An aspartate on a strand of human METTL5, an rRNA N(6)-adenosine-methyltransferase, marked the site where both helices of a 63-residue minibinder met the target. The structures and binding effects described here were inferred by computation, and none was measured.

Target sequence: MKKVRLKELESRLQQVDGFEKPKLLLEQYPTRPHIAACMLYTIHNTYDDIENKVVADLGCGCGVLSIGTAMLGAGLCVGFDIDEDALEIFNRNAEEFELTNIDMVQCDVCLLSNRMSKSFDTVIMNPPFGTKNNKGTDMAFLKTALEMARTAVYSLHKSSTREHVQKKAAEWKIKIDIIAELRYDLPASYKFHKKKSVDIEVDLIRFSF

Starting binder sequence: GKIEFVRFLFRQFKITVKMKQRQSGPMTFEQIFRRFAKKALAVFARAGVTEEDVREVVEDELN

Predicted complex (target, then binder):
């Protein structure tokens, strides 16, 4: 696949349709096109972990990361998400982008366990951040991803949890590299958020073996 | 084992089949799943799953 410019990737990802009726209990916040483009650009150009690789996207939602991964020349990208409504939008997006190296599976990611052990080269994700309704989900997704990946896992985590994530990586004997720190706007479309958006700092983290 | 791995994916793929049938016309569940399996050959091979294993599971699950 030829070299992709960051702005071109970002511009294309802005065309990905998002959630129509976001579900608060699932923390369905679309990954912003800029964040997704920066993440995928780094994975592709700095680490060469996408082109001709088998890539999984855990908690793929409507598919912004999966679509970007396929556009960057993955051999295959498979998105996994529990929400069939999100996956319906995922499938529409993939069709509109005319992509053939992408597909999706409906499932609870936490139930994958060892069933897909070392079946993917790279695993990417922007998991639920583990609020009260999804406590511990981010670490459960990470553990599953580490079982599935042969080479590396890339994930977004709140910067406030950095020390906890580093301790878990050390406990699991997994290499960790915080490769970017990003400001991430969460939409205030849910009734418990009174502001237009809520800014949080997130780490883009690479885990390897 | 490997048959249970394929069976798990088959059962989880039902929603994807429903969506694809609405968007891609009158393809059967089997035809759609076999297309997926072709795309995911490297994943299945790493799990020790052959195309014949996939065929056997699909036939079992459709009966």

That aspartate, Asp103, formed salt bridges with binder Lys20 and Lys39. The binder's first helix ran from target Arg115 and Met116, across Met104, to the target helix bearing Glu88 and Asn91. Its second helix reached target Phe120 and Arg150. Each variant was built on and compared with the reference, meaning the best design up to that point.

## Variant 1: positions 12 and 19

The changes p.Gln12Glu + p.Met19Leu loosened the binder's predicted hold on the target. In the first helix, Gln12 had rested on target Cys107, and Met19 on target Leu87, Glu88 and Met104. With an added negative charge and a shorter, branched side chain, the binder could not be placed reliably. Neither change could be blamed alone, and both were dropped.

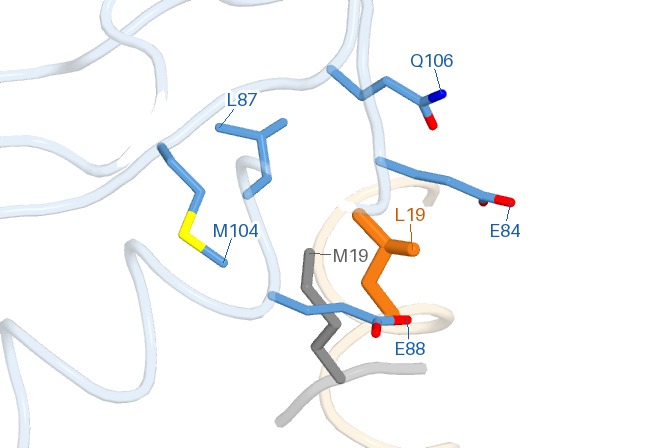
The p.Met19Leu change, with the old side chain gray, the new one orange, and target Glu84, Leu87, Glu88, Met104 and Gln106 blue. Dashes in these pictures mark polar contacts in a single prediction; the description keeps to bonds found in a majority of the models.

## Variant 2: positions 8 and 19

For p.Phe8Lys + p.Met19Ile, the model indicated impaired binding. Binder Phe8 had lain against target Leu112 and Arg115, where lysine would plausibly supply less nonpolar surface and face a like charge. However, Met19 was replaced too, and no dependable arrangement emerged to show the new contacts. The starting design remained the reference.

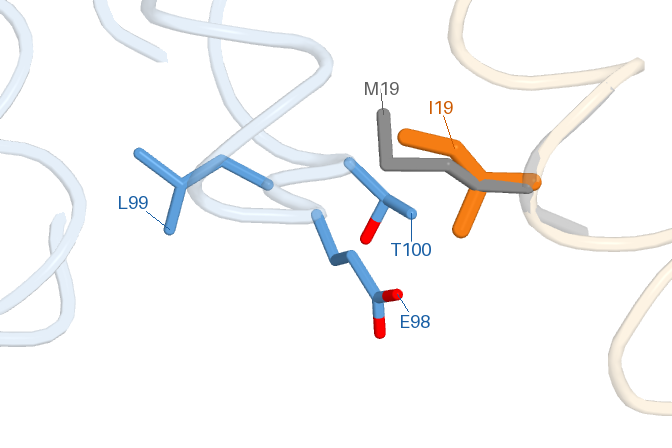
The p.Met19Ile change, with the old binder laid onto the new pose, near target Glu98, Leu99 and Thr100.

## Variant 3: position 46

Within the binder, p.Arg46Leu decreased predicted affinity and was not kept. From the second helix, Arg46 had hydrogen-bonded to the backbone of target Ser119 and formed a salt bridge with Asp121, while lying against the like-charged Arg150. Leucine left the binding geometry uncertain. Losing the polar bonds may have outweighed any relief from repulsion.

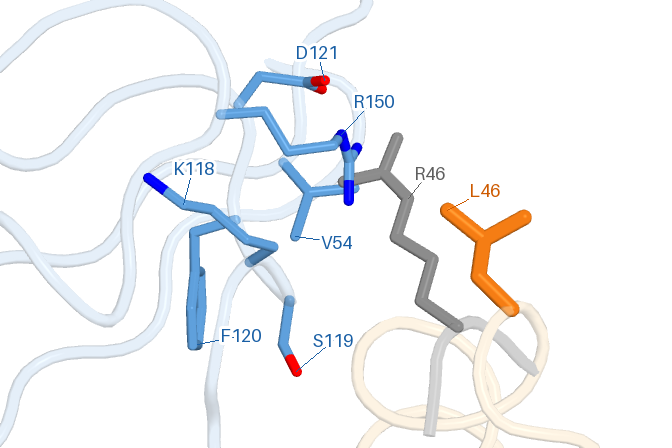
The p.Arg46Leu change beside target Ser119, Phe120, Asp121 and Arg150.

## Variant 4: positions 5 and 24

Per the model, p.Phe5Asn + p.Ser24Glu greatly enhanced recognition of the target. Early in the first helix, Phe5 had leaned on target Arg115 and Met116, whereas Asn5 stayed against Arg115 and hydrogen-bonded to its backbone. At the far end, Glu24 bonded to target Asn91, where serine had made no lasting contact.

Binder Phe8, Leu9 and Lys20 also gained contacts with target Leu111, Phe80 and Asn91, respectively, although Arg46 lost its backbone bond. Polar anchors at both ends may have seated the helix better, but their contributions could not be separated. This variant became the reference.

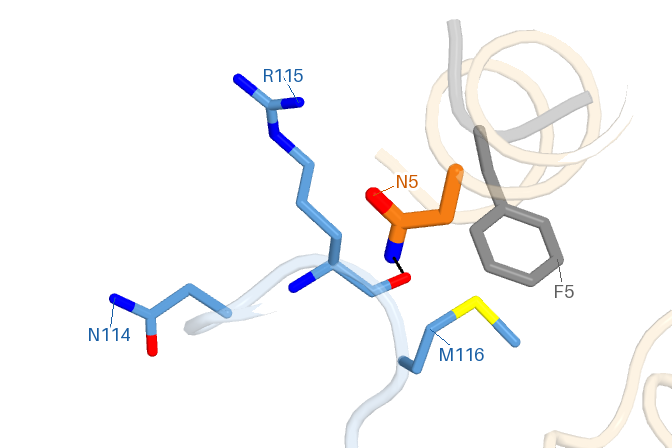
The p.Phe5Asn change beside target Asn114, Arg115 and Met116.

## Variant 5: position 43

With p.Val43Thr, the computed hold on the target was looser, so valine stayed. Val43, in the second helix, had packed against target Phe120. Threonine kept that contact and also touched target Val54 and Ser119. Because the two side chains are similar in shape, the likely cost was placing a hydroxyl in largely nonpolar surroundings.

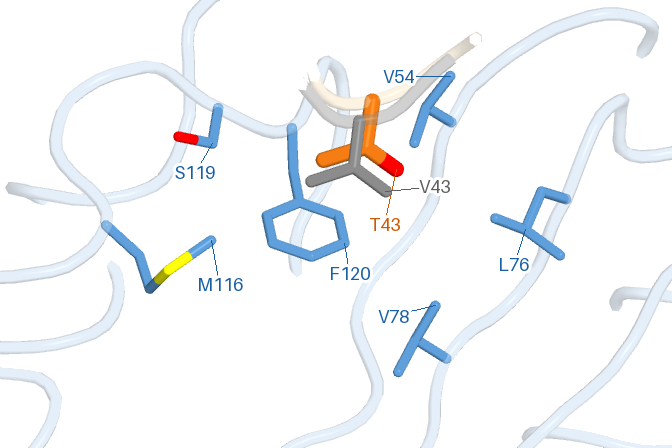
The p.Val43Thr change among target Val54, Ser119 and Phe120.

## Variant 6: position 24

Modelling of p.Glu24His gave impaired binding, and glutamate was retained. Histidine hydrogen-bonded to target Glu95 instead of Asn91, and the binder shifted. Phe8 and Leu9 lost target Leu111 and Phe80, while Thr16 moved its hydrogen bond from the backbone of target Gln106 to that of Met104. Switching partners at one end appeared to disturb the whole helix.

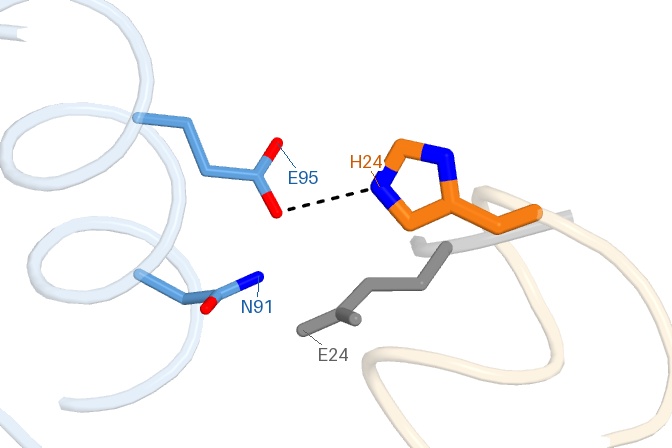
The p.Glu24His change near target Asn91 and Glu95.

## Variant 7: position 15

The p.Ile15Lys change increased the binder's expected affinity and was carried forward. Midway along the first helix, both side chains lay against target Gln106. Elsewhere, binder Thr16 gained a bond to the backbone of target Met104 and Met19 reached target Asn91, while the second helix lost some contacts. A flexible, polar side chain may suit this glutamine neighbour better, although the direct contact did not explain the gain.

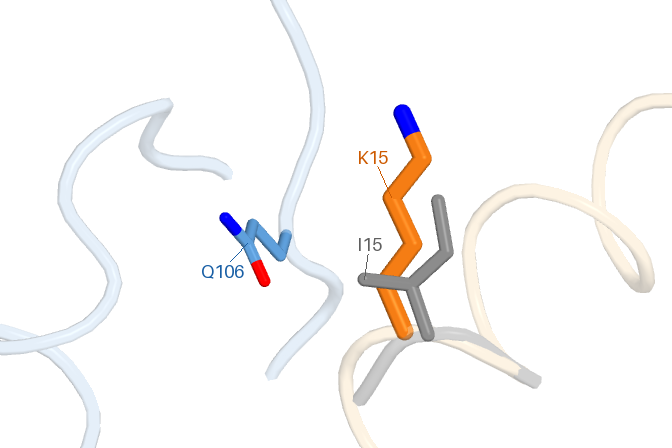
The p.Ile15Lys change against target Gln106.

## Variant 8: position 23

According to the model, p.Gln23Lys impaired recognition, and the reference stood. Binder Gln23 had hydrogen-bonded to target Asn91 and the backbone of Glu88. Lysine gave up those bonds and sat near the positive target Arg92. Binder Asn5 and Thr16 also lost bonds to the target backbone, so the penalty in this background may have arisen partly at a distance.

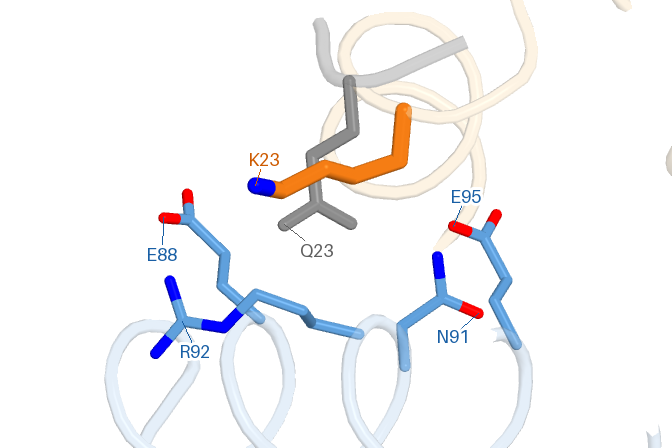
The p.Gln23Lys change near target Glu88, Asn91, Arg92 and Glu95.

## Variant 9: position 39

The change p.Lys39Ile tightened the predicted hold and entered the reference. In the second helix, Lys39 had stretched over target Leu76 and Val78 and formed a salt bridge with Asp103. Isoleucine packed against Val78 and Asp103, binder Arg35 took up the salt bridge, and Ala42 met target Val54. A nonpolar side chain probably suited this strand surface, given a neighbour able to pair with the aspartate.

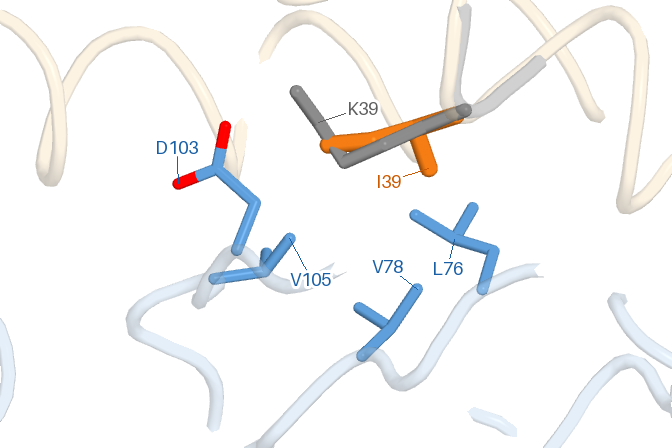
The p.Lys39Ile change over target Leu76, Val78, Asp103 and Val105.

## Variant 10: position 19

For p.Met19Tyr, modelled binding was essentially unaltered, and methionine stayed. Met19 had covered target Leu87, Glu88 and Asn91, whereas tyrosine hydrogen-bonded to target Glu84 and Gln106. Binder Thr16 and Lys20 lost hydrogen bonds in the process, which may have cancelled the gain.

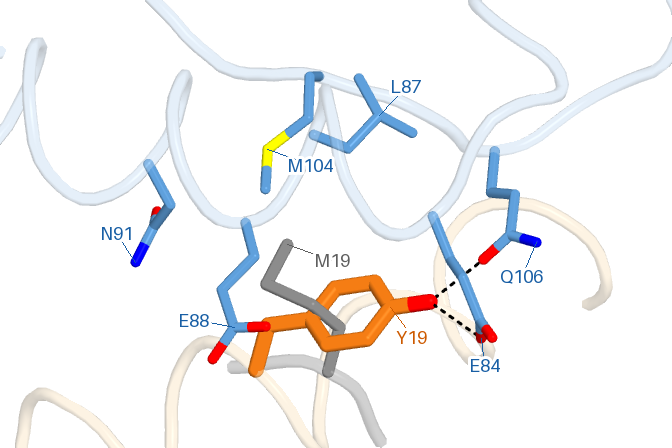
The p.Met19Tyr change among target Glu84, Leu87, Glu88, Asn91 and Gln106.

## Variant 11: positions 22 and 23

Together, p.Arg22Lys + p.Gln23Lys left predicted affinity about the same and were not adopted. Lys22 preserved arginine's salt bridge to target Glu84, while Lys23 again surrendered glutamine's bonds and approached target Arg92. Binder Lys20 switched its salt bridge from target Asp103 to Glu95. The contacts did not settle why Lys23 was tolerated here.

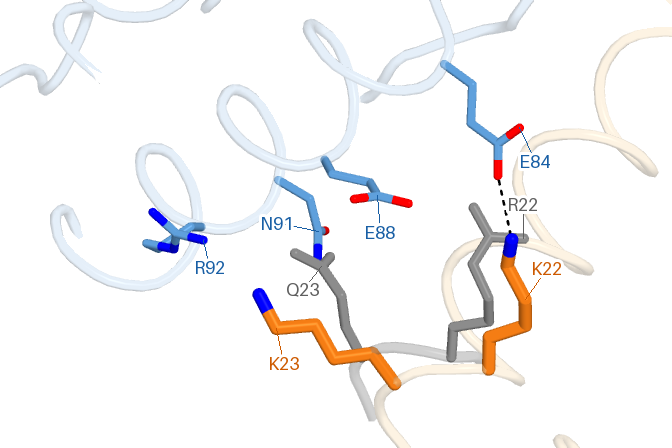
The p.Arg22Lys + p.Gln23Lys changes facing target Glu84, Glu88, Asn91 and Arg92.

## Variant 12: position 15

Per the model, p.Lys15His left recognition roughly intact. Histidine rested on target Gln106 as lysine had, and binder Arg22 gained a salt bridge to target Glu88. Since histidine is mostly neutral, lysine's advantage over isoleucine may have owed more to polarity than to charge. Lysine was kept.

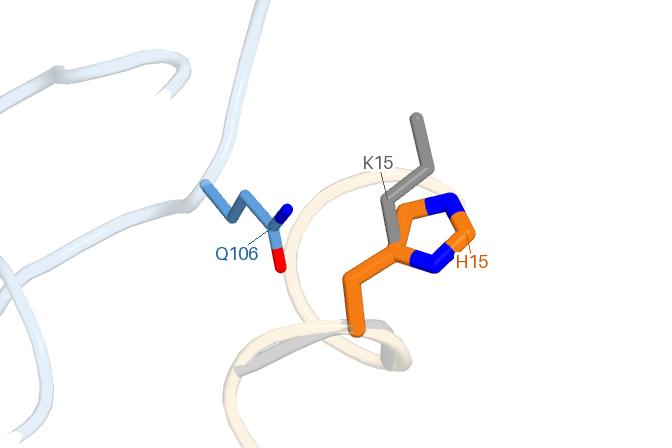
The p.Lys15His change against target Gln106.

## Variant 13: position 9

With p.Leu9Trp, the predicted hold became far looser, and the change was discarded. Leu9, in the first helix, had fitted against target Val105 and Met116. Tryptophan reached target Val78 and Phe80 as well, but binder Asn5 lost its bond to the backbone of target Arg115, and Ala42 left target Val54. The bulky ring probably crowded this hydrophobic patch and unseated nearby contacts.

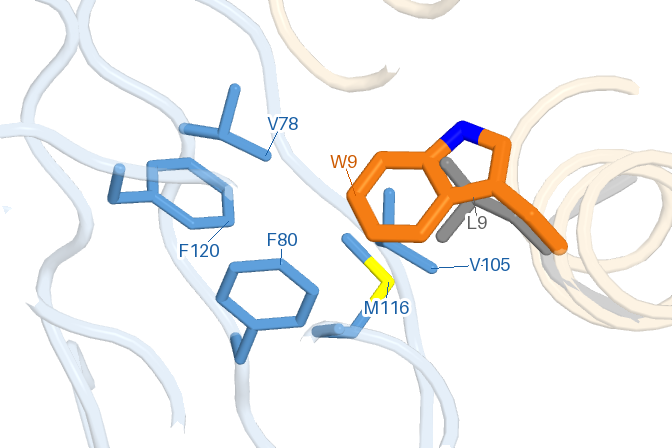
The p.Leu9Trp change among target Val78, Phe80, Val105, Met116 and Phe120.

## Variant 14: position 19

The model returned little difference in binding for p.Met19Thr, so the reference was unchanged. Of methionine's target partners, the shorter threonine retained only Glu88, while binder Lys20 and Val43 gained packing on target Met104 and Met116, respectively. Along with the tyrosine result, this suggested that position 19 was permissive in this background.

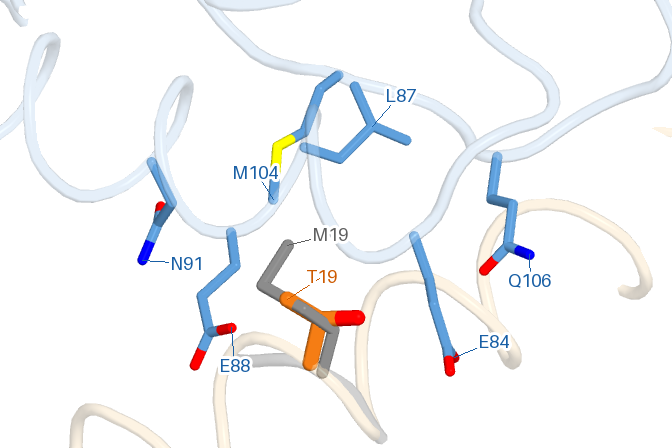
The p.Met19Thr change near target Leu87, Glu88, Asn91 and Met104.

## Variant 15: positions 23 and 38

Within the binder, p.Gln23Lys + p.Lys38Arg did not appreciably alter computed affinity, and neither was kept. This time Lys23 traded glutamine's hydrogen bonds for a salt bridge with target Glu88. In the second helix, Arg38 preserved lysine's bond to the backbone of target Thr100, added one to that of Ile102, touched Leu76 and paired with Asp103. Binder Lys20 lost its own bridge to Asp103, so the new interactions may largely have displaced old ones.

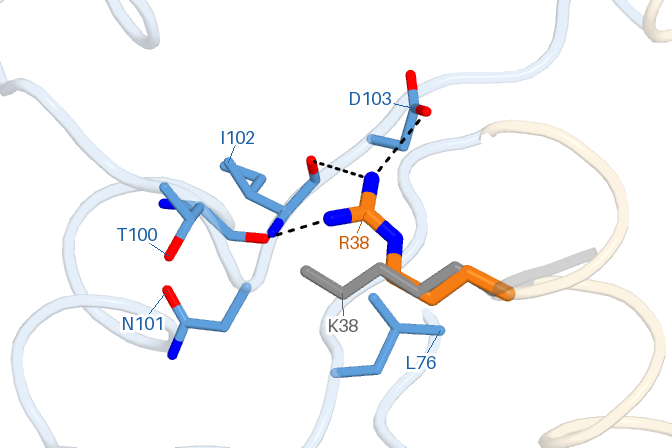
The p.Lys38Arg change beside target Leu76, Thr100, Ile102 and Asp103.

## Variant 16: position 23

By the model's account, p.Gln23Asn left recognition much as it was. The shorter amide still touched and hydrogen-bonded to target Glu88 but no longer bonded to Asn91, suggesting that the latter bond was dispensable. Glutamine remained in the reference.

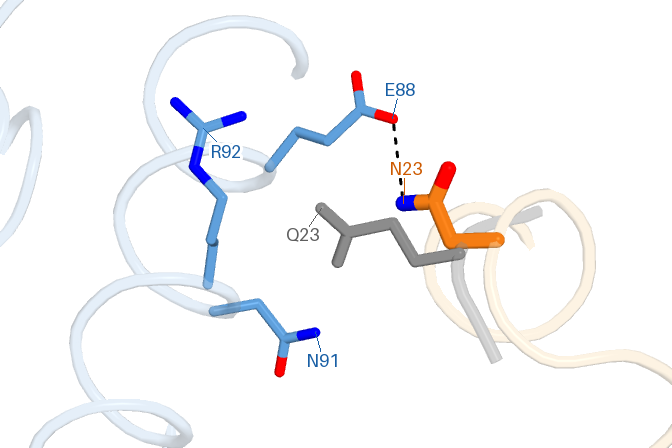
The p.Gln23Asn change near target Glu88, Asn91 and Arg92.

## Variant 17: positions 12 and 35

The changes p.Gln12Val + p.Arg35His weakened the expected hold and were dropped. Val12 kept glutamine's contact with target Cys107, while His35 replaced the salt bridge to target Asp103 with a hydrogen bond and packing. Binder Glu4 paired with target Arg115, but Asn5 lost its backbone bond there and Leu9 left target Val105. Either weaker charge pairing or a rearranged first helix could have been responsible.

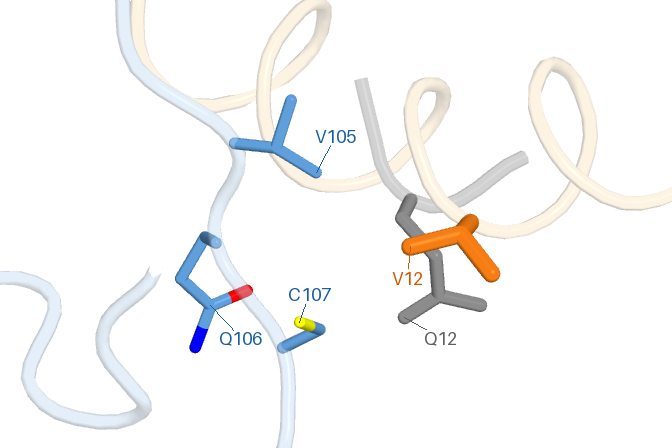
The p.Gln12Val change beside target Val105, Gln106 and Cys107.

## The resulting design

Variant 9 was the best overall. It carried p.Phe5Asn + p.Ile15Lys + p.Ser24Glu + p.Lys39Ile, had a confidently modelled interface, and ranked far above the start in predicted binding.

Final binder sequence: GKIENVRFLFRQFKKTVKMKQRQEGPMTFEQIFRRFAKIALAVFARAGVTEEDVREVVEDELN

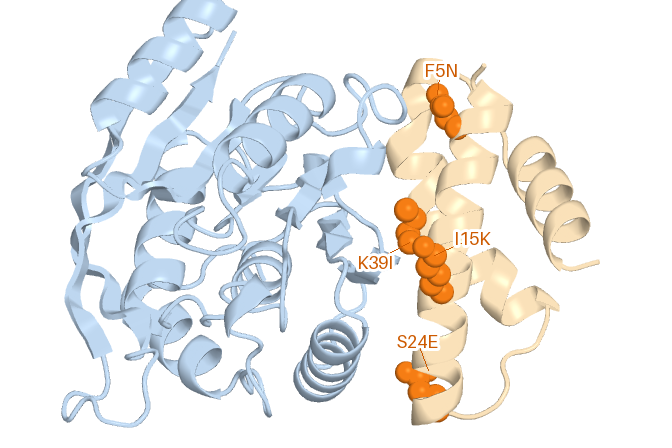
The whole final complex, with the target pale blue, the binder pale orange, and side chains that differ from the start as orange spheres.

## What the predictions favored

The predictions favored a moderately sized hydrophobic core: binder Phe8 on target Cys107, Leu111 and Arg115, Leu9 and Phe44 on target Met116, Ile39 on target Val78, and Val43 on target Phe120. Around it, they favored polar side chains that bonded to the target backbone, as binder Asn5, Thr16 and Gln23 did, together with Glu24 reaching target Asn91. The benefit of Asn5 and Glu24 was established only as a pair. Basic residues at binder positions 20 and 35 served target Asp103, and another at 22 served target Glu84. Position 15 did best with lysine or histidine, while 19 accepted methionine, tyrosine or threonine, and 23 accepted either amide.

The clearest thing to avoid was tryptophan's bulk at binder position 9. Threonine at 43, histidine at 24 and leucine at 46 also lowered predicted binding, and lysine at 23 was at best neutral. Additional contacts were no guarantee of a better prediction, particularly when hydrogen bonds to the target backbone were lost in exchange.